Researcher: What is the target, and where is the binder meant to sit?

Modeller: It is a DUF1569 domain-containing protein from the Bacteroidota/Chlorobiota group. The site is a helical stretch rich in hydrophobic residues, followed by a loop bearing prolines and basic side chains.

Researcher: The target sequence is: MKNLLDPDVQEEIETRLAALSAVTPAKWGRMSVAQMLAHCAEVQDVANGKDLSHTPFVIRLFASFIKRAVTSMKPYPTGVRTHPQYVVDQDVDFDDARARLLSAIRAMTGKLDKTTEIHHPLFGRMTREEAGWAMYKHLDHHLRQFGV

The starting design, a helical minibinder of 94 residues, is: SMTEEEKMKEKKRLIKEIEKLVKEALKLIKERYDEASAAEDGDEEKKDLLRDYAGQVMGFKKFVKKIKKSPSPNGLDDLDNFVSLLSFVKYDLN

Computed backbone of the complex, before any changes:
Amino acid sequence: MKNLLDPDVQEEIETRLAALSAVTPAKWGRMSVAQMLAHCAEVQDVANGKDLSHTPFVIRLFASFIKRAVTSMKPYPTGVRTHPQYVVDQDVDFDDARARLLSAIRAMTGKLDKTTEIHHPLFGRMTREEAGWAMYKHLDHHLRQFGV
Amino acid sequence: SMTEEEKMKEKKRLIKEIEKLVKEALKLIKERYDEASAAEDGDEEKKDLLRDYAGQVMGFKKFVKKIKKSPSPNGLDDLDNFVSLLSFVKYDLN
Repeated sequence: MKNLLDPDVQEEIETRLAALSAVTPAKWGRMSVAQMLAHCAEVQDVANGKDLSHTPFVIRLFASFIKRAVTSMKPYPTGVRTHPQYVVDQDVDFDDARARLLSAIRAMTGKLDKTTEIHHPLFGRMTREEAGWAMYKHLDHHLRQFGV
Repeated sequence: SMTEEEKMKEKKRLIKEIEKLVKEALKLIKERYDEASAAEDGDEEKKDLLRDYAGQVMGFKKFVKKIKKSPSPNGLDDLDNFVSLLSFVKYDLN
């Protein structure tokens, strides 16, 4: 399992992000590349302590199950529905979204260098290993969505 | 936006899909449980996880029965979320 907190894994992700352009097409789904970057940045911001609001009843009821799914060894399938706060359907500036995502990734490294766990608003306590894998897996899924 | 008639049609479709996914998920859970039971060590940790999965799937089934009995066309977002969660269970177990 790759851990987003590892320097070589962050170098991999940064290299893949640098390969994107404002017009890189998606291989599946309806998001533009800029919308995907903003989506990923929002997910990272929540892991870094941003509030998660208006969680649907079903998601809240089965949060422990969802946590296991996002931390499992298996990659995400295509077309998985996301939390409403993570939906991006407005126009997004590509350069701003990429910079936001890079900043959020680096902020997670600084946070988890000083603690052994995070407290996720939906998933509760997550170890370095759980958080590092879950965040890498999510990024890898969306980078592959855009062919990088 | 959807009309009430369109919402009721979608509700029926999603319930049917969820009922299919529940059956498939429970079948996979049983298969993985039987495999773990046949292992030399019995793999009690995996069997505990699979019992938890079964409990969660039965929770989905109970909740969907409540929605199915309701005459309201509402709750489509919850039904879509159940489809996604059940699809994840099947994916994770394969």

How are edits compared?

Modeller: Each step edits the best design so far, the reference, and is compared with it. All structures and binding outcomes are computed, not measured.

Researcher: What happens with valine 89 to serine, in the binder's third helix?

Modeller: It scores below the reference and is dropped. Serine trades a nonpolar branch for a small hydroxyl group, but neither this variant nor the start is placed reliably on the target, so no particular contact can be blamed.

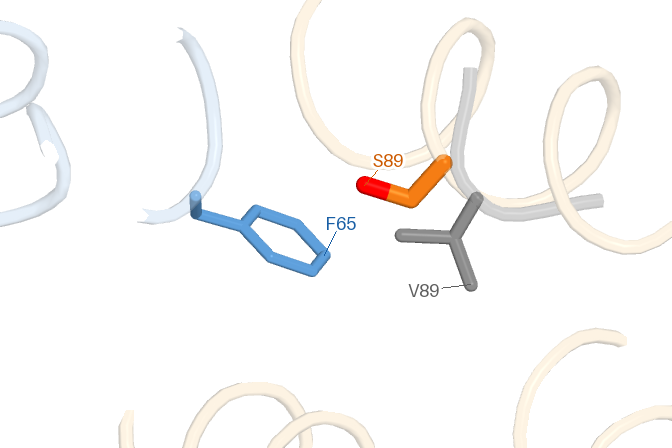
Valine 89 to serine near target Phe65, with the old side chain gray, the new one orange and target residues blue. Only one of the repeated predictions is pictured each time, with dashes for its possible hydrogen bonds; the text counts only contacts that most of the models share.

Researcher: And aspartate 52 to glutamate, in the second helix?

Modeller: That is predicted to be tolerated, with no real gain, so aspartate stays. The negative charge reaches one carbon farther, but how the binder docks remains uncertain.

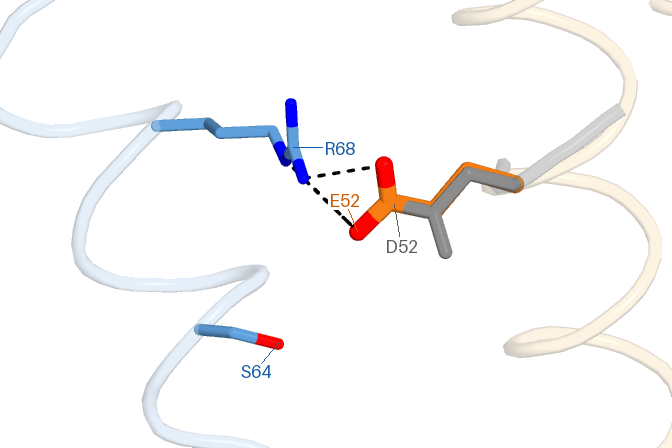
Aspartate 52 to glutamate, with target Ser64 and Arg68.

Researcher: What about aspartate 78 to tryptophan, in the third helix?

Modeller: It is computed to be unfavorable and is not kept. A small acid becomes a bulky aromatic residue, with no dependable pose to show what the ring would meet.

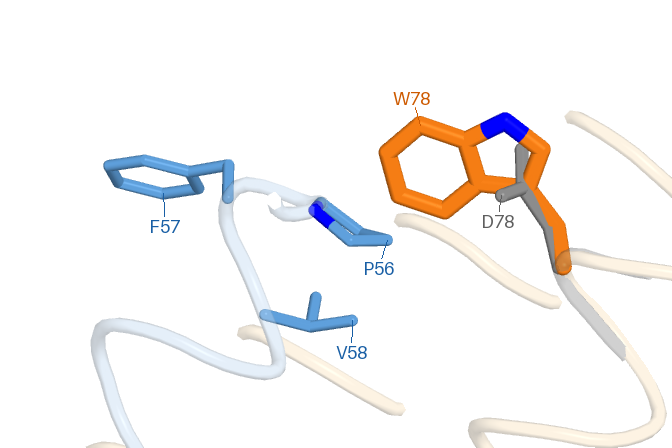
Aspartate 78 to tryptophan near target Pro56, Phe57 and Val58, with the old binder laid onto the new pose.

Researcher: And aspartate 78 to methionine?

Modeller: This also scores below the reference. Both a rigid and a flexible hydrophobic replacement fare worse, which suggests that aspartate's charge or small size is useful, though the docking is too uncertain to say why.

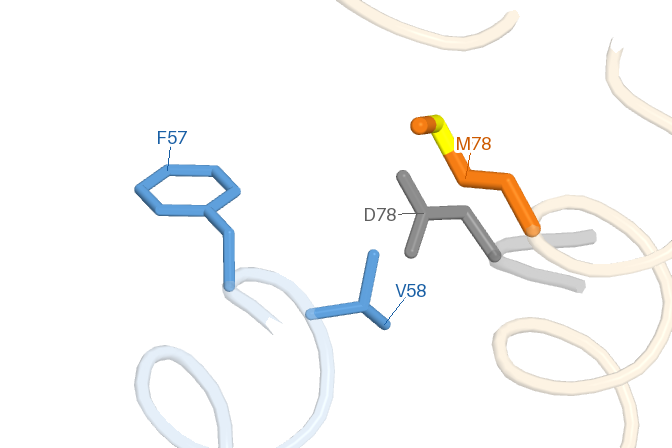
Aspartate 78 to methionine, with target Phe57 and Val58.

Researcher: Farther along that helix, what does serine 84 to alanine do?

Modeller: It scores about level with the reference, so serine remains. Alanine removes the hydroxyl and generally suits helices, yet the binder still has no settled position.

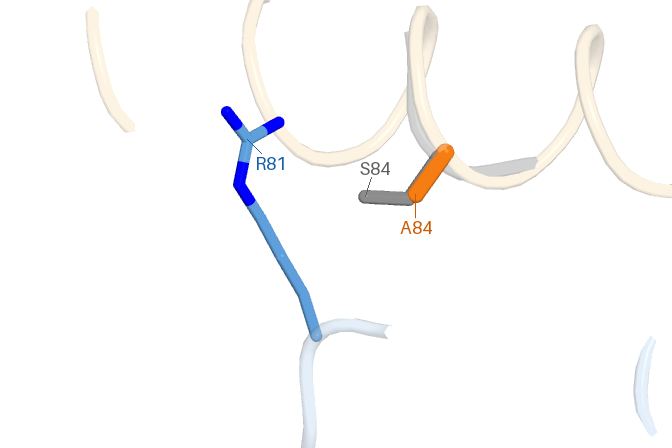
Serine 84 to alanine, with target Arg81.

Researcher: Suppose tyrosine 53 to methionine, in the second helix, comes with tyrosine 91 to valine, in the third?

Modeller: Together they are computed to be neutral, and neither is kept. Both aromatic rings give way to smaller nonpolar groups, but without a credible pose that says little about their value in a formed interface.

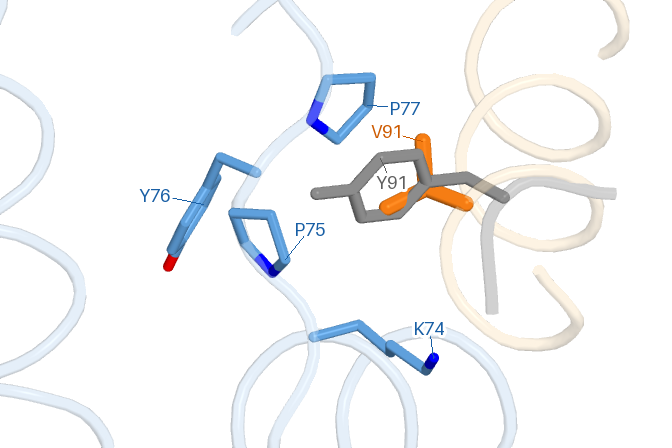
Tyrosine 91 to valine, with target Lys74, Pro75, Tyr76 and Pro77.

Researcher: What about valine 89 to methionine, in the third helix?

Modeller: It is predicted to improve binding greatly, and this variant becomes the reference. The binder now adopts a well-defined pose, with its Met89 nestled against target Phe62 and Phe65. Methionine is longer and more flexible than valine, and its sulfur sits well against aromatic rings. Since serine fared worse here, the likely requirement is a nonpolar side chain with enough reach.

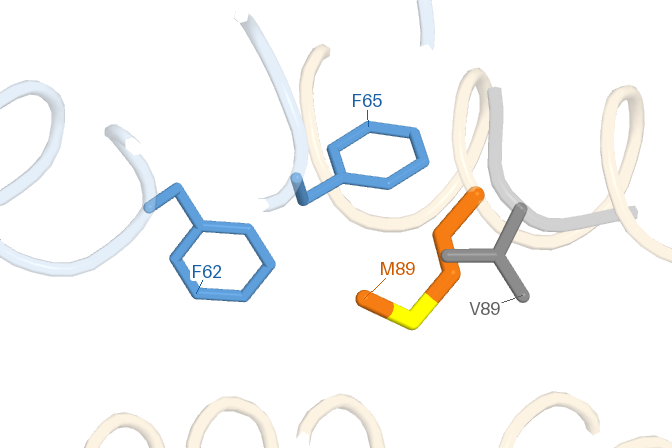
Valine 89 to methionine, with target Phe62 and Phe65.

Researcher: In the same helix, how do aspartate 80 to proline and serine 84 to asparagine fare together?

Modeller: The pair is predicted to be severely damaging and is discarded. Binder Asp80 lies against target Arg81 and forms a salt bridge with it, whereas proline only grazes it. Binder Asn84, like the serine, contacts Arg81 and hydrogen bonds to its backbone. The lost charge pair and proline's tendency to disrupt helices are plausible causes, but this step does not separate the edits.

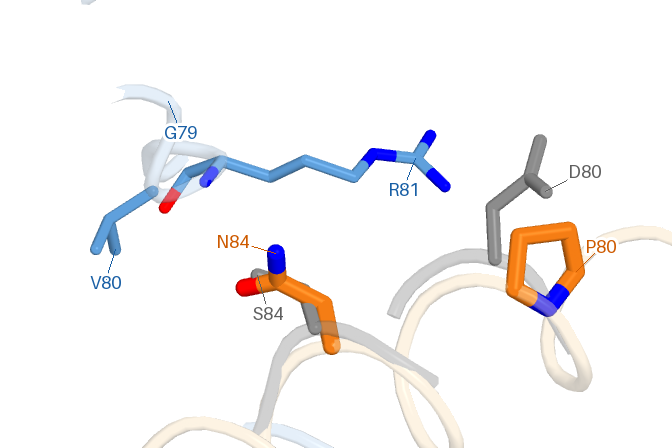
Serine 84 to asparagine and aspartate 80 to proline, with target Gly79, Val80 and Arg81.

Researcher: What does leucine 49 to methionine do, in the second helix?

Modeller: By the model, that design is more likely to bind, and it takes over as the reference. Both side chains rest against target Arg68, but binder Asp52 now gains a salt bridge to that arginine. Unbranched methionine may leave it freer to approach the acid.

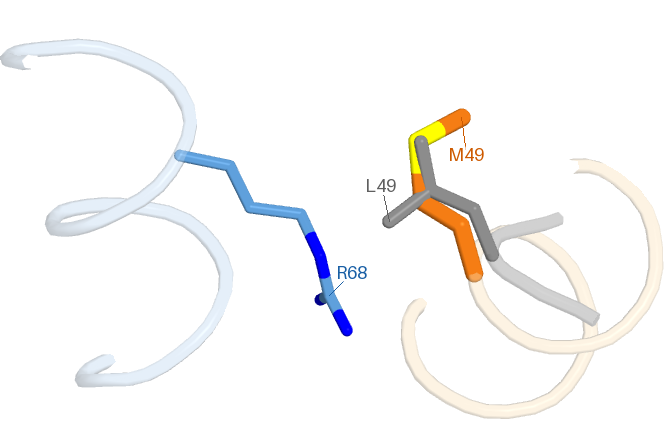
Leucine 49 to methionine, with target Arg68.

Researcher: And phenylalanine 60 to tyrosine in the second helix, with leucine 86 to isoleucine in the third?

Modeller: They score about the same as the reference and are not carried forward. Binder Phe60 contacts target Leu61 and Phe62, while the more polar tyrosine only brushes Leu61. At binder position 86, either isomer just skims target Phe62. The contacts don't explain why the reduced packing has no net cost.

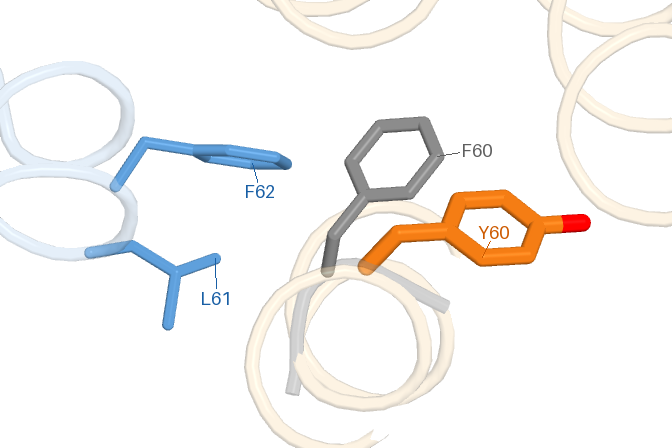
Phenylalanine 60 to tyrosine, with target Leu61 and Phe62.

Researcher: Near the end of the third helix, what about aspartate 92 to glutamine?

Modeller: That is computed to be favorable and joins the reference. The aspartate leans on target Phe65. Glutamine keeps that contact, reaches target Ala69 and hydrogen bonds to target Ser72, so a longer, uncharged side chain seems to suit this partly nonpolar patch. Elsewhere, binder Val57 picks up target Phe62, binder Phe60 exchanges target Phe62 for Phe57, and binder Asp78 loses target Val58, so the benefit may not be purely local.

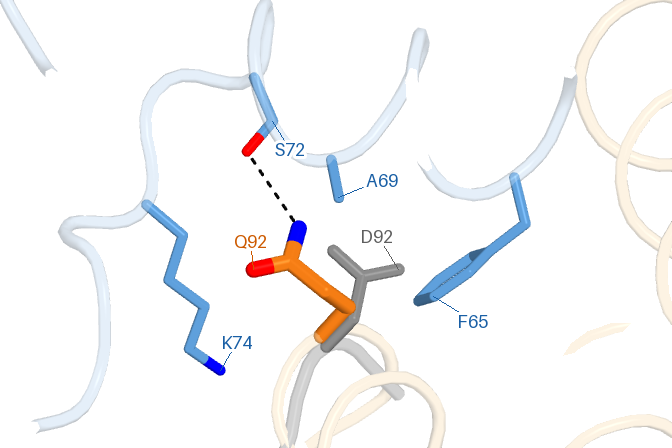
Aspartate 92 to glutamine, with target Phe65, Ala69, Ser72 and Lys74.

Researcher: What comes of phenylalanine 60 to alanine with phenylalanine 63 to leucine, both in the second helix?

Modeller: The combination is predicted to be advantageous, and both edits are kept. Binder Phe60 lies against target Phe57, Val58 and Leu61, whereas alanine meets target Phe62 instead. Binder Leu63 preserves its predecessor's contact with target Phe57. Binder Asp78 gains packing against target Phe57 and Val58, and binder Asp80 against target Arg81, while binder Val57 loses target Phe62. Smaller side chains may let the helices settle more snugly, though neither edit can take the credit alone.

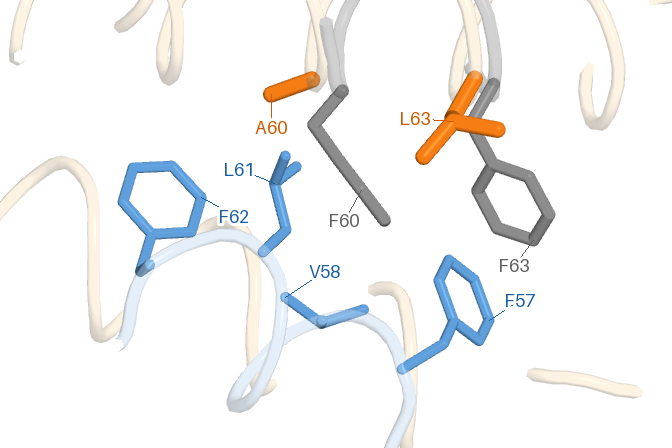
Phenylalanine 60 to alanine and phenylalanine 63 to leucine, with target Phe57, Val58, Leu61 and Phe62.

Researcher: And phenylalanine 82 to tyrosine, in the third helix?

Modeller: It is predicted to be tolerated without benefit, so the reference stands. Both rings touch target Val58 and Phe62, but tyrosine gives up target Phe57. Binder Asp78 also loses target Phe57 and Val58, and binder Gln92 loses a contact with target Lys74. The added hydroxyl finds no hydrogen bond on the target, and the retained packing may be what matters most.

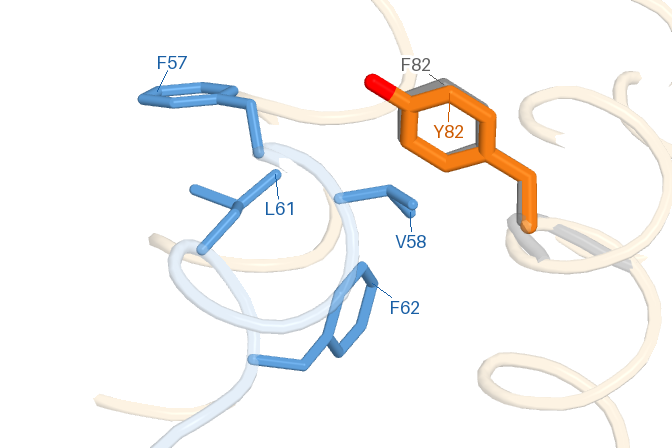
Phenylalanine 82 to tyrosine, with target Phe57, Val58, Leu61 and Phe62.

Researcher: What about asparagine 94 to glutamine, in the binder's tail?

Modeller: By the model, binding is about as likely as before, and asparagine stays. Either residue hydrogen bonds to target Lys74 through its own backbone, which is probably why a longer side chain makes little difference.

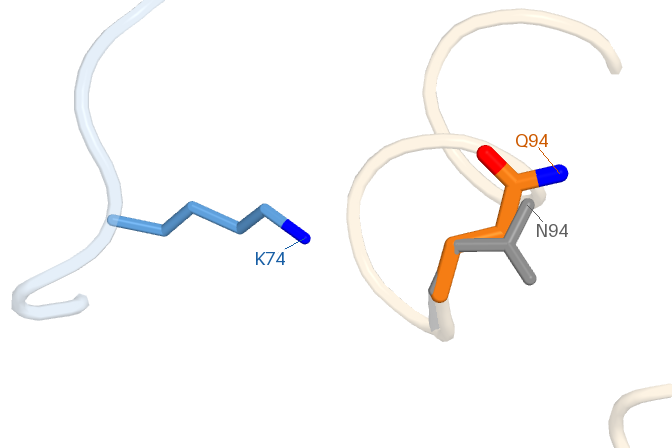
Asparagine 94 to glutamine, with target Lys74.

Researcher: And glutamine 92 to methionine, in the third helix?

Modeller: It scores on a par with the reference, which keeps glutamine. Methionine holds the same packing against target Phe65, Ala69 and Lys74 but lacks the hydrogen bond to Ser72, while binder Asp77 gains a salt bridge with target Arg81. Reach and the absence of charge may matter more here than the hydrogen bond, although the new bridge could be masking a loss.

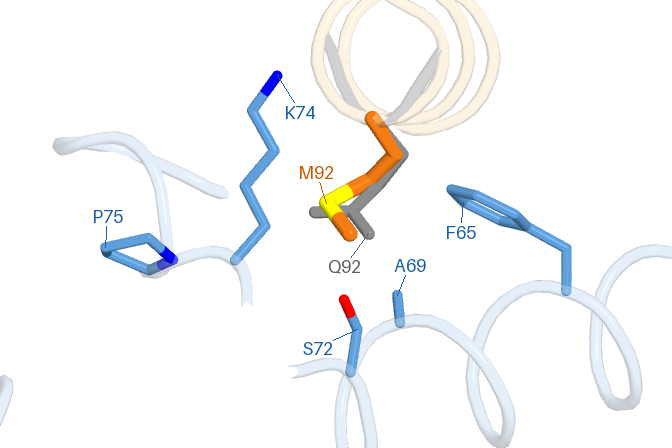
Glutamine 92 to methionine, with target Phe65, Ala69, Ser72, Lys74 and Pro75.

Researcher: Which design comes out best overall?

Modeller: The one carrying Met49, Ala60, Leu63, Met89 and Gln92. It scores far above the start, and its interface is predicted with confidence. Its sequence is: SMTEEEKMKEKKRLIKEIEKLVKEALKLIKERYDEASAAEDGDEEKKDMLRDYAGQVMGAKKLVKKIKKSPSPNGLDDLDNFVSLLSFMKYQLN

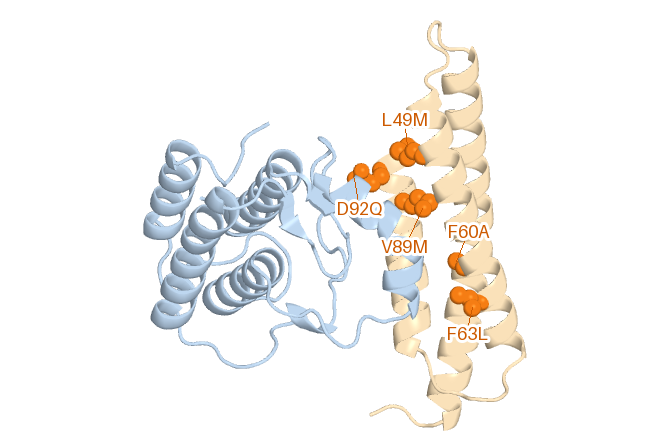
The whole final complex, with the target pale blue, the binder pale orange and side chains that differ from the start as orange spheres.

Researcher: So what does this target want from a binder?

Modeller: The predictions favor a hydrophobic face on the third helix, with a long, flexible nonpolar side chain at position 89 reaching target Phe62 and Phe65. Around it, binder Phe82 and Leu85 cover target Val58 and Phe62, while binder Phe88 and Tyr91 extend onto target Tyr76 and Pro77. Position 92 does best with a long, uncharged residue, either glutamine or methionine.

On the second helix, they favor methionine at 49 against target Arg68, and alanine at 60 with leucine at 63 over a pair of phenylalanines. Polar contacts flank this core. Binder Asp80, Asn81 and Ser84 engage target Arg81, and binder Asp52 and Gln56 hydrogen bond to target Ser64, with the earlier salt bridge to Arg68 no longer present.

The predictions argue against short side chains at 89, large hydrophobic replacements for aspartate at 78, and proline at 80 combined with asparagine at 84, a pairing that gives up the salt bridge to target Arg81.